Mutating a minibinder against a CASTOR ACT domain protein

The target is a CASTOR ACT domain-containing protein from Pseudoalteromonas, possibly just one domain of it.

Target sequence: MNFNLRVLPELYSIYKLKDLSNIELPKTREFFSLTVTDDEYSLISSVEIDSEYESVSRNWKCIKVDGELPFDAVGVTASLCSAVANGGVSLFAVCTHDRDFILIEENTLEQAIELLKGAGHKFDL

Starting binder, 64 residues: MTEQQKFNKELIKKLYEFMDMAEEIKEEYGIPDEDFSLSEVVTVDGLEFLMEQKGSTLYLTPAN

Computed backbone of the complex, before any changes:
């Protein structure tokens, strides 16, 4: 299955947060993701935060899958990730109910785009 | 309080409310964490956000 993909304009950081006290979430329609588990709070954001954090990984670009994905679509994220990872490019994936996002380090973005095009996917300009 | 601070507080308040609701549902119906799934879209300051719990992991993202 081939998708229309779009590279989002911002640079993203991946933060490991201490807690949710005084956290600042972006007021934006653009992508961010806050993930909460028993042991970890993780924020993916294009906006610099003032909150204390334990660690940060910077300079990621986000590739968005355009269109709403069927709830029962099998292997959509895995297919996209495999195309990139089989080419030796590191990635981080986020899946929501309706959307898939793939984070790629800025330094390898062009390579990731070519791998995805080689797999038959298209990019909106 | 700035507009950004008001927005953050309201959204985090909604997130904690969602977490409380999820725990109440799990307790009431005896649902194990690994089998639990719940999602809700909330609106804060005219923007829509998707809150999802899949198993024991909670996600908050923009809805559109």
């Amino acid at each position: 299955m081939n998708f229309n993909l779009r590279v989002l304009p911002e640079l993203y950081s991946i933060y490991k947060l201490k807690d949710l006290s005084n956290i600042e979430l972006p007021k934006t329609r653009e992508f961010f993701s806050l993930t909460v588990t028993d042991d970890e709070y993780s924020l993916i954001s294009s906006v610099e935060i003032d909150s204390e954090y334990e660690s940060v990984s910077r300079n990621w670009k986000c590739i968005k899958v355009d269109g709403e994905l069927p709830f029962d679509a099998v292997g959509v994220t895995a297919s996209l990730c495999s195309a990139v990872a089989n080419g030796g490019v590191s990635l981080f994936a986020v899946c929501t109910h309706d959307r898939d996002f793939i984070l790629i380090e800025e330094n390898t973005l062009e390579q990731a785009i070519e791998l995805l095009k080689g797999a038959g996917h298209k990019f909106d300009l | 309080m700035t507009e950004q601070q008001k927005f953050n507080k309201e959204l985090i308040k909604k997130l904690y409310e969602f977490m409380d609701m999820a725990e109440e549902i799990k307790e009431e119906y005896g649902i194990p964490d690994e089998d639990f799934s719940l999602s809700e879209v909330v609106t804060v300051d005219g923007l829509e956000f998707l809150m999802e719990q899949k198993g024991s992991t909670l996600y908050l993202t923009p809805a559109n």

The site centres on the target's strand S33 to V36, the loop leading into it from L20, and a patch around T96 and H97. The binder pairs its third strand with that strand and lays its first helix along the loop. All structures and effects described here are computed predictions, plausible but unverified by experiment. Each variant is made from the best binder so far, called the reference, and compared with it.

In the binder, helix residue F7 rests on target K27, while third-strand L58 meets target V36 through both side chain and backbone. Would F7->L/L58->H help or hurt the interaction?

Prediction: Help, and this becomes the reference. H58 keeps only the backbone hydrogen bond, L7 has no steady partner, and binder N8 and L11 lose loop contacts. These losses do not explain the gain.

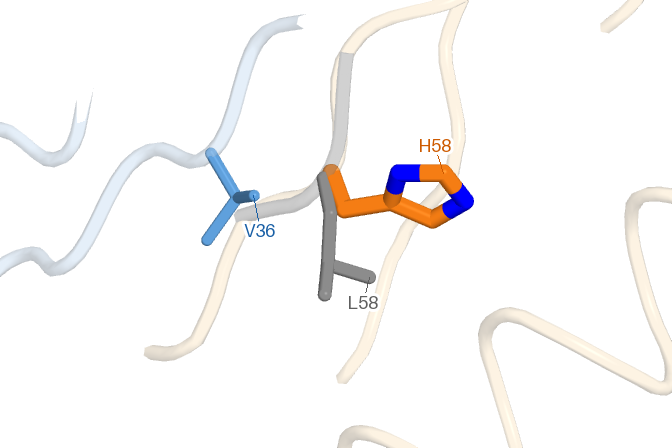
L58->H beside target V36, with the old side chain gray, the new one orange and target residues blue. Throughout, dashed lines are the polar contacts of just the one model drawn; the text goes by what most predictions agree on, which may be fewer bonds.

The binder's second-strand L47 touches target T28, H58 bonds to the backbone of target V36, and Y59 lies against target T35. Is L47->S/H58->L/Y59->F tolerated without loss of affinity?

Prediction: No, much affinity is lost, and no reliable bound arrangement emerges. Small, polar serine may give up the packing that leucine supplies, though any of the mutations could be responsible.

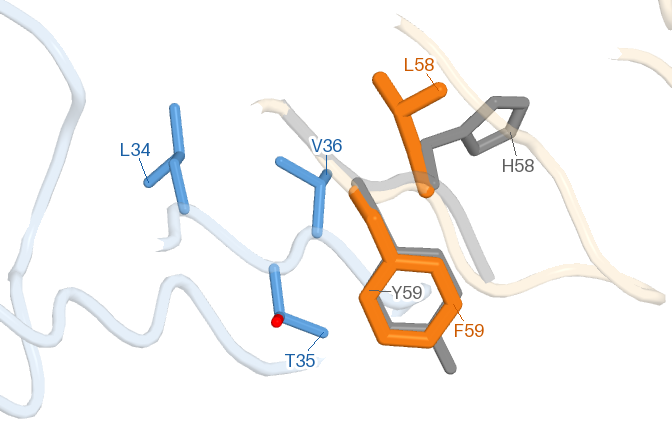
H58->L/Y59->F with target L34, T35 and V36.

Binder E52, in the second strand, touches target H97 and hydrogen-bonds to its backbone. L7 lacks a steady contact, and terminal N64 grazes target R29 and R99. Would L7->V/E52->L/N64->S mature affinity?

Prediction: No, it erodes affinity severely, leaving the binder's placement uncertain. A leucine side chain cannot make glutamate's hydrogen bond, which may contribute.

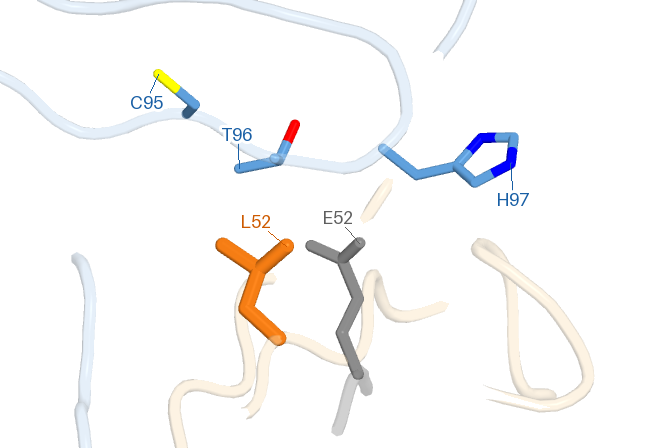
E52->L overlaid on the reference pose, near target C95, T96 and H97.

On the binder's helix, I12 sits against target I23, while L7 remains unengaged. In what direction, if any, would L7->F/I12->L move binding?

Prediction: Sharply downward, with no convincing complex. Both positions stay hydrophobic, so side-chain shape or bulk is the likelier problem.

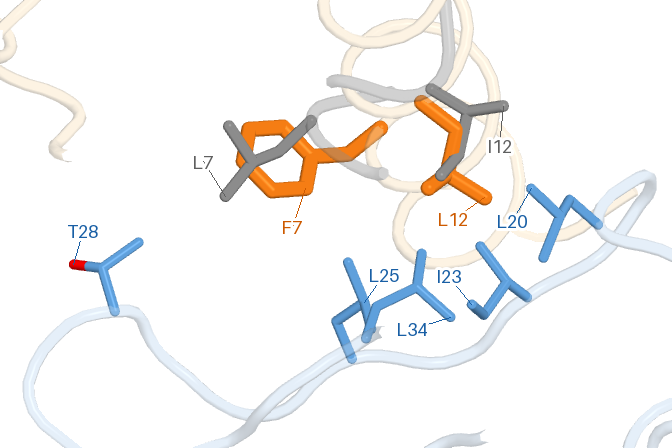
L7->F/I12->L overlaid on the reference pose, among target L20, I23, L25, T28 and L34.

Further along that helix, Y16 only brushes target L20. Could Y16->L cost the binder some of its grip?

Prediction: Yes, the grip loosens greatly, and the binder cannot be placed with confidence. So faint an original contact does not account for a loss this large.

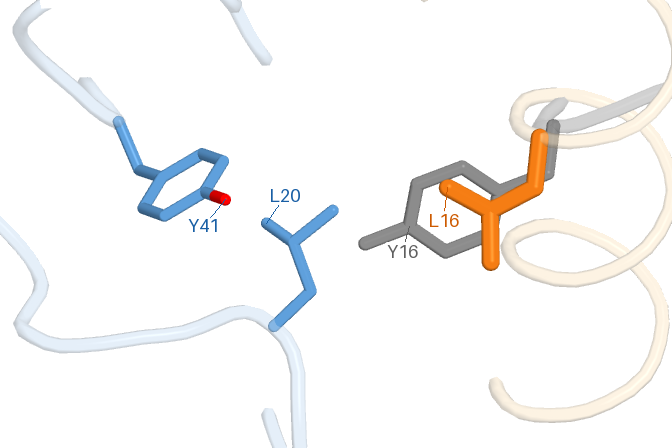
Y16->L near target L20 and Y41.

Binder N8 hydrogen-bonds to the backbone of target I23 and touches target L25. E23 in the binder's helix and V41 in its first strand make no lasting target contact. Would N8->G/E23->Q/V41->I be a step backward?

Prediction: No, a step forward, and all three mutations are kept. G8 only skims the loop, but binder E3 gains a salt bridge to target K27, and Q4 gains packing and a backbone hydrogen bond with target L25. Removing a side chain may let the helix settle differently, though glycine's role is not isolated.

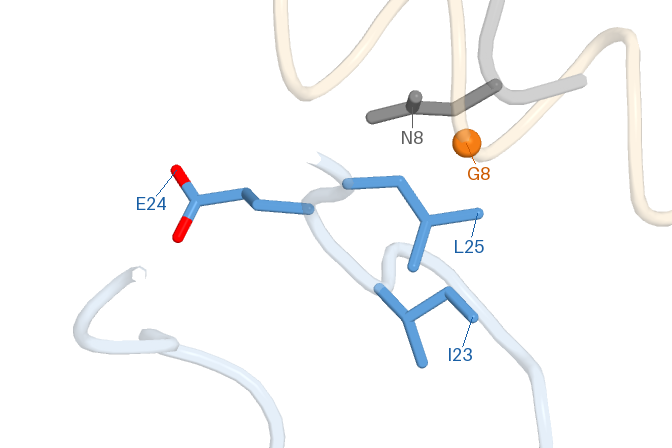
N8->G beside target I23, E24 and L25.

The binder's helix residue K9 has no steady partner, and its loop residue S56 lightly touches target V36 and D38. Would K9->R/S56->P help or hurt?

Prediction: Hurt, badly, with no dependable binding mode. Arginine preserves the charge, so one suspect is proline constraining the backbone just before the pairing strand.

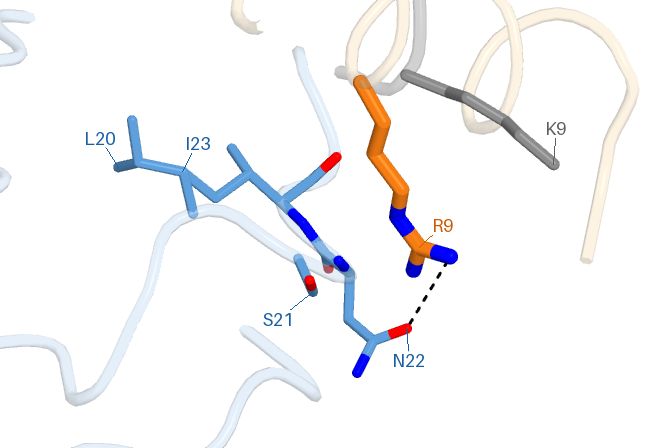
K9->R near target L20, S21, N22 and I23.

Binder I12 contacts target L20 and I23, and L15 grazes target L34 and V36. Third-strand L60 nestles against target F32 and L34, sharing a backbone bond with the latter. Is I12->H/L15->V/L60->E tolerated?

Prediction: No, affinity falls steeply, and the complex is poorly defined. Placing glutamate's charge against hydrophobic side chains is probably costly, and the helix mutations may add to the damage.

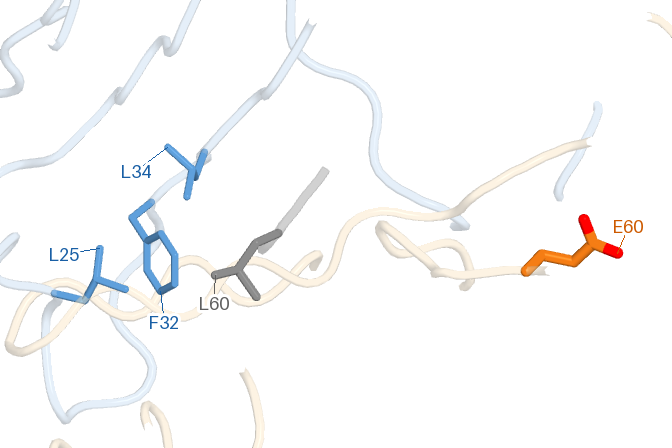
L60->E overlaid on the reference pose, with target L25, F32 and L34.

Binder L47 now leans on target K27, and H58 holds its backbone bond to target V36. Would L47->V/H58->L count as affinity maturation?

Prediction: No, affinity erodes markedly. V47 touches target R29 instead, and L58 keeps the bond and adds packing on target V36, while binder M19 loses its contact there. The result fits a preference for histidine at 58, but shortening residue 47 could equally be the cause.

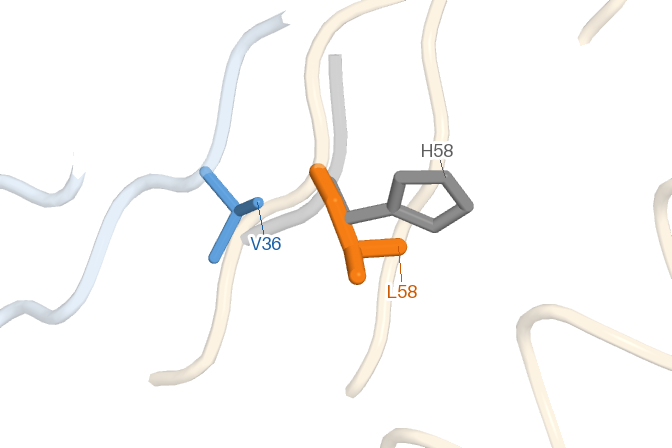
H58->L beside target V36.

M51, in the binder's second strand, has no regular contact with the target. Which way, if any, would M51->I move binding?

Prediction: Upward, giving a new reference. I51 makes no steady contact either, but binder P62 gains packing against target R29. Beta-branched isoleucine suits strands, so it may act indirectly by steadying the binder's sheet.

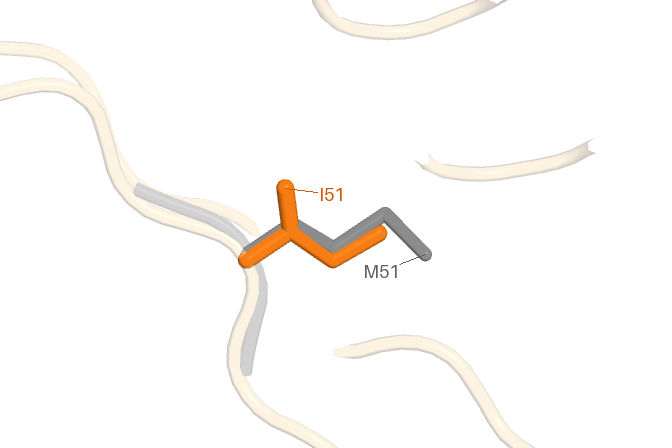
M51->I, with no target residue close enough to draw.

The binder's helix residue Q5 lies against target E24, and second-strand F49 against target F32. Could Q5->V/F49->S weaken the binder's hold?

Prediction: Yes, considerably, and no trustworthy pose remains. Serine cannot reproduce the packing between two aromatic rings, a plausible cause, although valine also removes a polar group beside target E24.

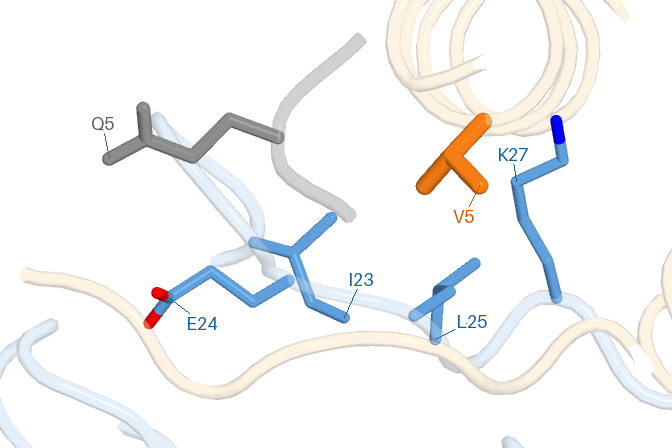
Q5->V overlaid on the reference pose, near target I23, E24, L25 and K27.

Binder I12 touches target L20 and I23, L47 touches target K27 and R29, and P62 fits against target R29, F31 and F32. Would I12->Y/L47->F/P62->N set the binder back?

Prediction: Yes, binding worsens greatly, and its geometry is uncertain. The larger rings may crowd the target's loop, while asparagine lacks proline's compact, nonpolar surface.

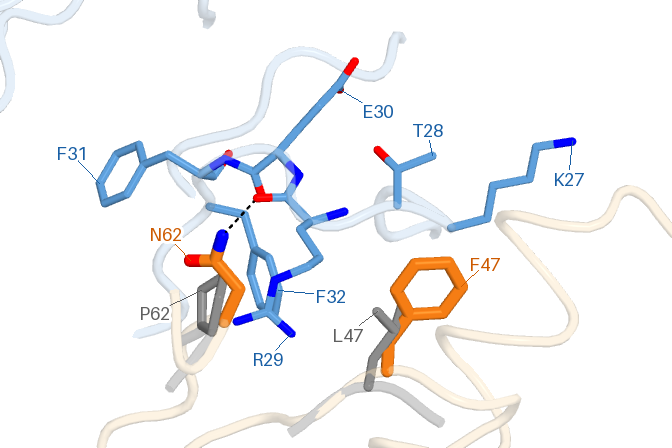
L47->F/P62->N along target residues K27 to F32.

Binder L7 now rests on target L25 and K27, while L60 packs and pairs with target L34. Would L7->A/L60->F help or hurt?

Prediction: Hurt, substantially, with no clear docking position. Alanine may be too short to reach the loop, or phenylalanine too bulky for the strand interface.

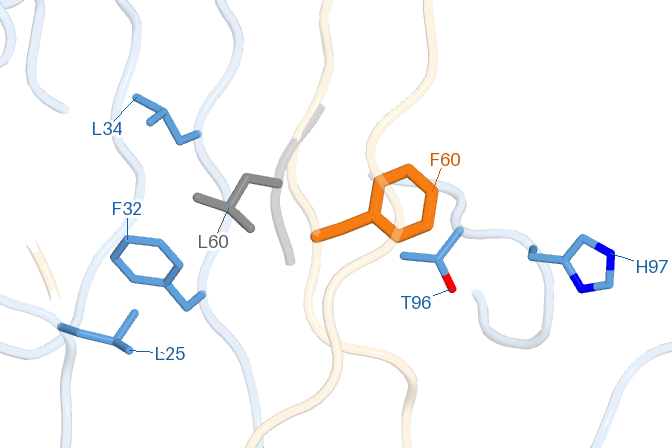
L60->F among target L25, F32, L34, T96 and H97.

Binder Y59 lies on target T35, P62 meets target R29, F31 and F32, and loop residue A63 just reaches target D98. Is Y59->F/P62->F/A63->M tolerated?

Prediction: No, affinity drops sharply. F59 and M63 keep the old contacts. F62 still touches target R29 and gains a backbone bond to target F32, but no longer packs against that residue or its neighbour F31. The helix contacts also shift. Losing proline's fit against the two rings is a plausible cause, though not an isolated one.

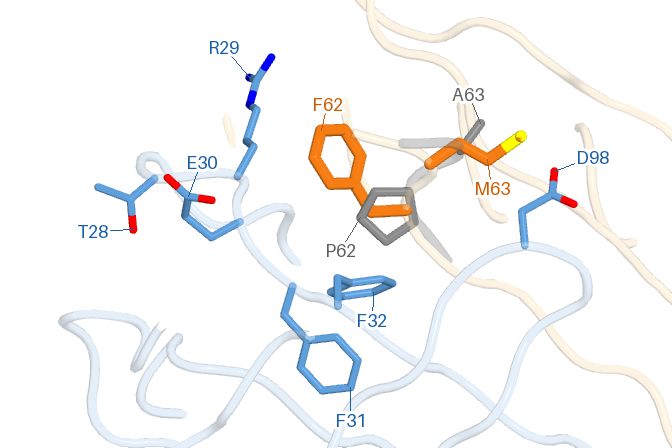
P62->F/A63->M near target residues T28 to F32 and D98.

Binder L7 still rests on target L25 and K27, L60 on target L34, and neighbouring T61 on target S33 and T96. Would L7->W/L60->W/T61->W mature affinity?

Prediction: No, the loss is large, and no credible complex forms. Three tryptophans probably need more room than these positions offer.

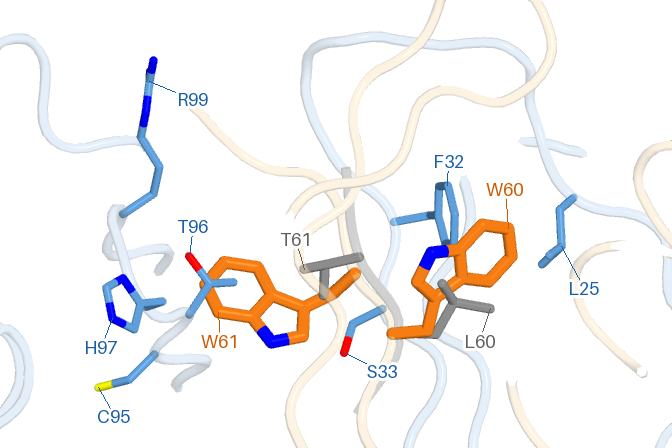
L60->W/T61->W overlaid on the reference pose, near target L25, F32, S33, T96 and H97.

Binder Y16 brushes target L20, while helix residue E28 and second-strand Q53 have no steady target partners. In what direction would Y16->L/E28->K/Q53->R move binding?

Prediction: Upward, and this variant becomes the reference. L16 still only grazes target L20, and K28 and R53 remain unengaged. Binder Q5 gains a hydrogen bond to target E24, while binder I12 and M19 lose packing on target L20 and V36. Since Y16->L alone hurts an earlier reference, the added positive charge or the intervening mutations may make the difference; the contacts do not settle it.

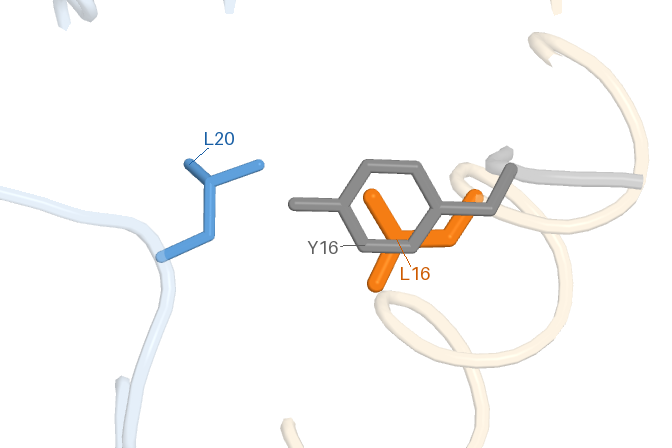
Y16->L beside target L20.

Binder Q5 now touches and hydrogen-bonds to target E24, and T61 sits against target S33 and T96. Could Q5->H/T61->D cost the binder some grip?

Prediction: Yes, the grip loosens drastically, leaving no well-defined complex. Histidine may miss glutamine's hydrogen bond, and aspartate may bring a charge into a closely packed spot.

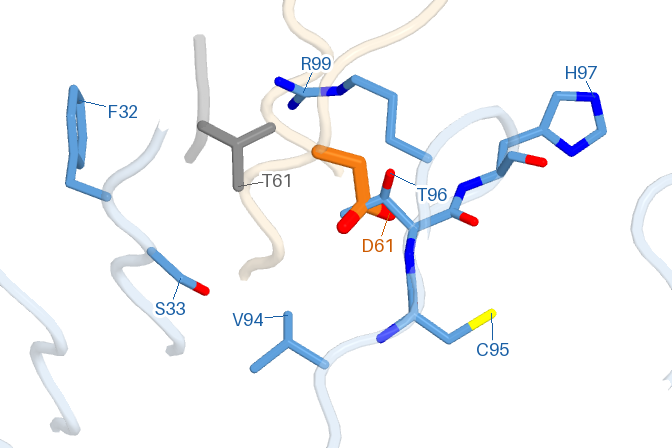
T61->D overlaid on the reference pose, near target F32, S33, T96, H97 and R99.

Binder L7 contacts target L25 and K27, I12 skims target L20 and L34, and T61 meets target S33 and T96. Would L7->F/I12->V/T61->S be a step backward?

Prediction: Yes, binding worsens severely, with no reliable placement. Valine and serine each remove a carbon and may leave gaps, while phenylalanine may fit the loop less well than leucine.

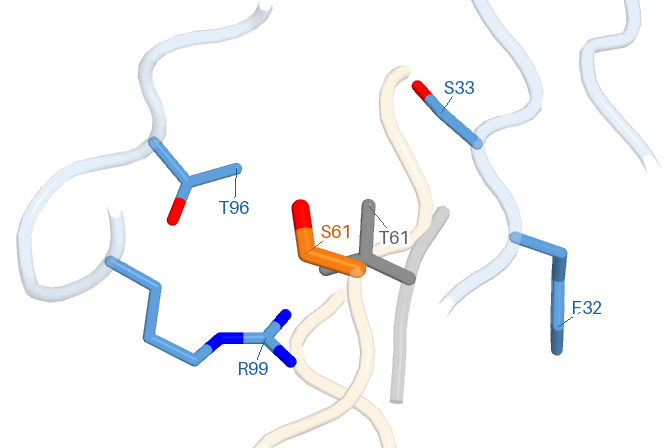
T61->S overlaid on the reference pose, with target F32, S33, T96 and R99.

The best design overall carries F7->L/N8->G/Y16->L/E23->Q/E28->K/V41->I/M51->I/Q53->R/L58->H. It is predicted to bind far better than the starting binder, with a confidently modelled interface.

Final sequence: MTEQQKLGKELIKKLLEFMDMAQEIKEKYGIPDEDFSLSEIVTVDGLEFLIERKGSTHYLTPAN

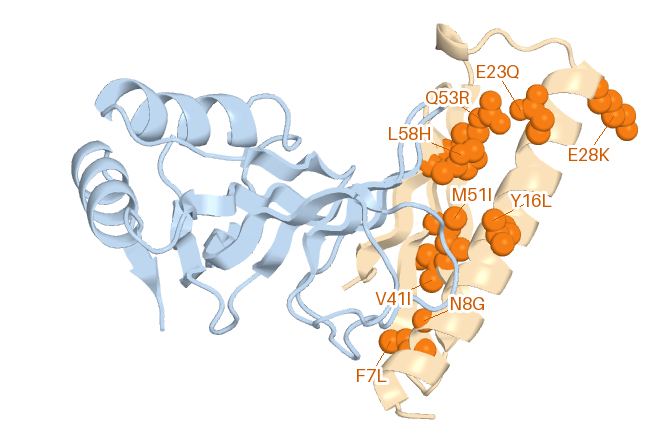
The final complex, with the target pale blue, the binder pale orange and side chains that differ from the start as orange spheres.

What, then, does this target want from a binder? The predictions favor a strand whose residues 58 and 60 pair with the backbone of target V36 and L34. Along it they favor H58, Y59 against target T35, a moderately sized hydrophobic L60 against target F32 and L34, uncharged T61 against target S33 and T96, and compact P62 against target R29, F31 and F32. From the neighbouring strand, binder L47 and F49 supply nonpolar packing against target K27, R29 and F32.

On the helix, the predictions favor acidic E3 opposite target K27, polar Q4 and Q5 beside target E24 and L25, and leucines at 7 and 11 against target L25. They disfavor variants that put charge or large rings at binder positions 60 and 61, shrink 47 or 49, or replace I12 or P62, although these mutations all come in combinations, so individual blame is uncertain. The predicted gains come mostly from changes around the edges of the interface or away from it, with its central contacts left intact.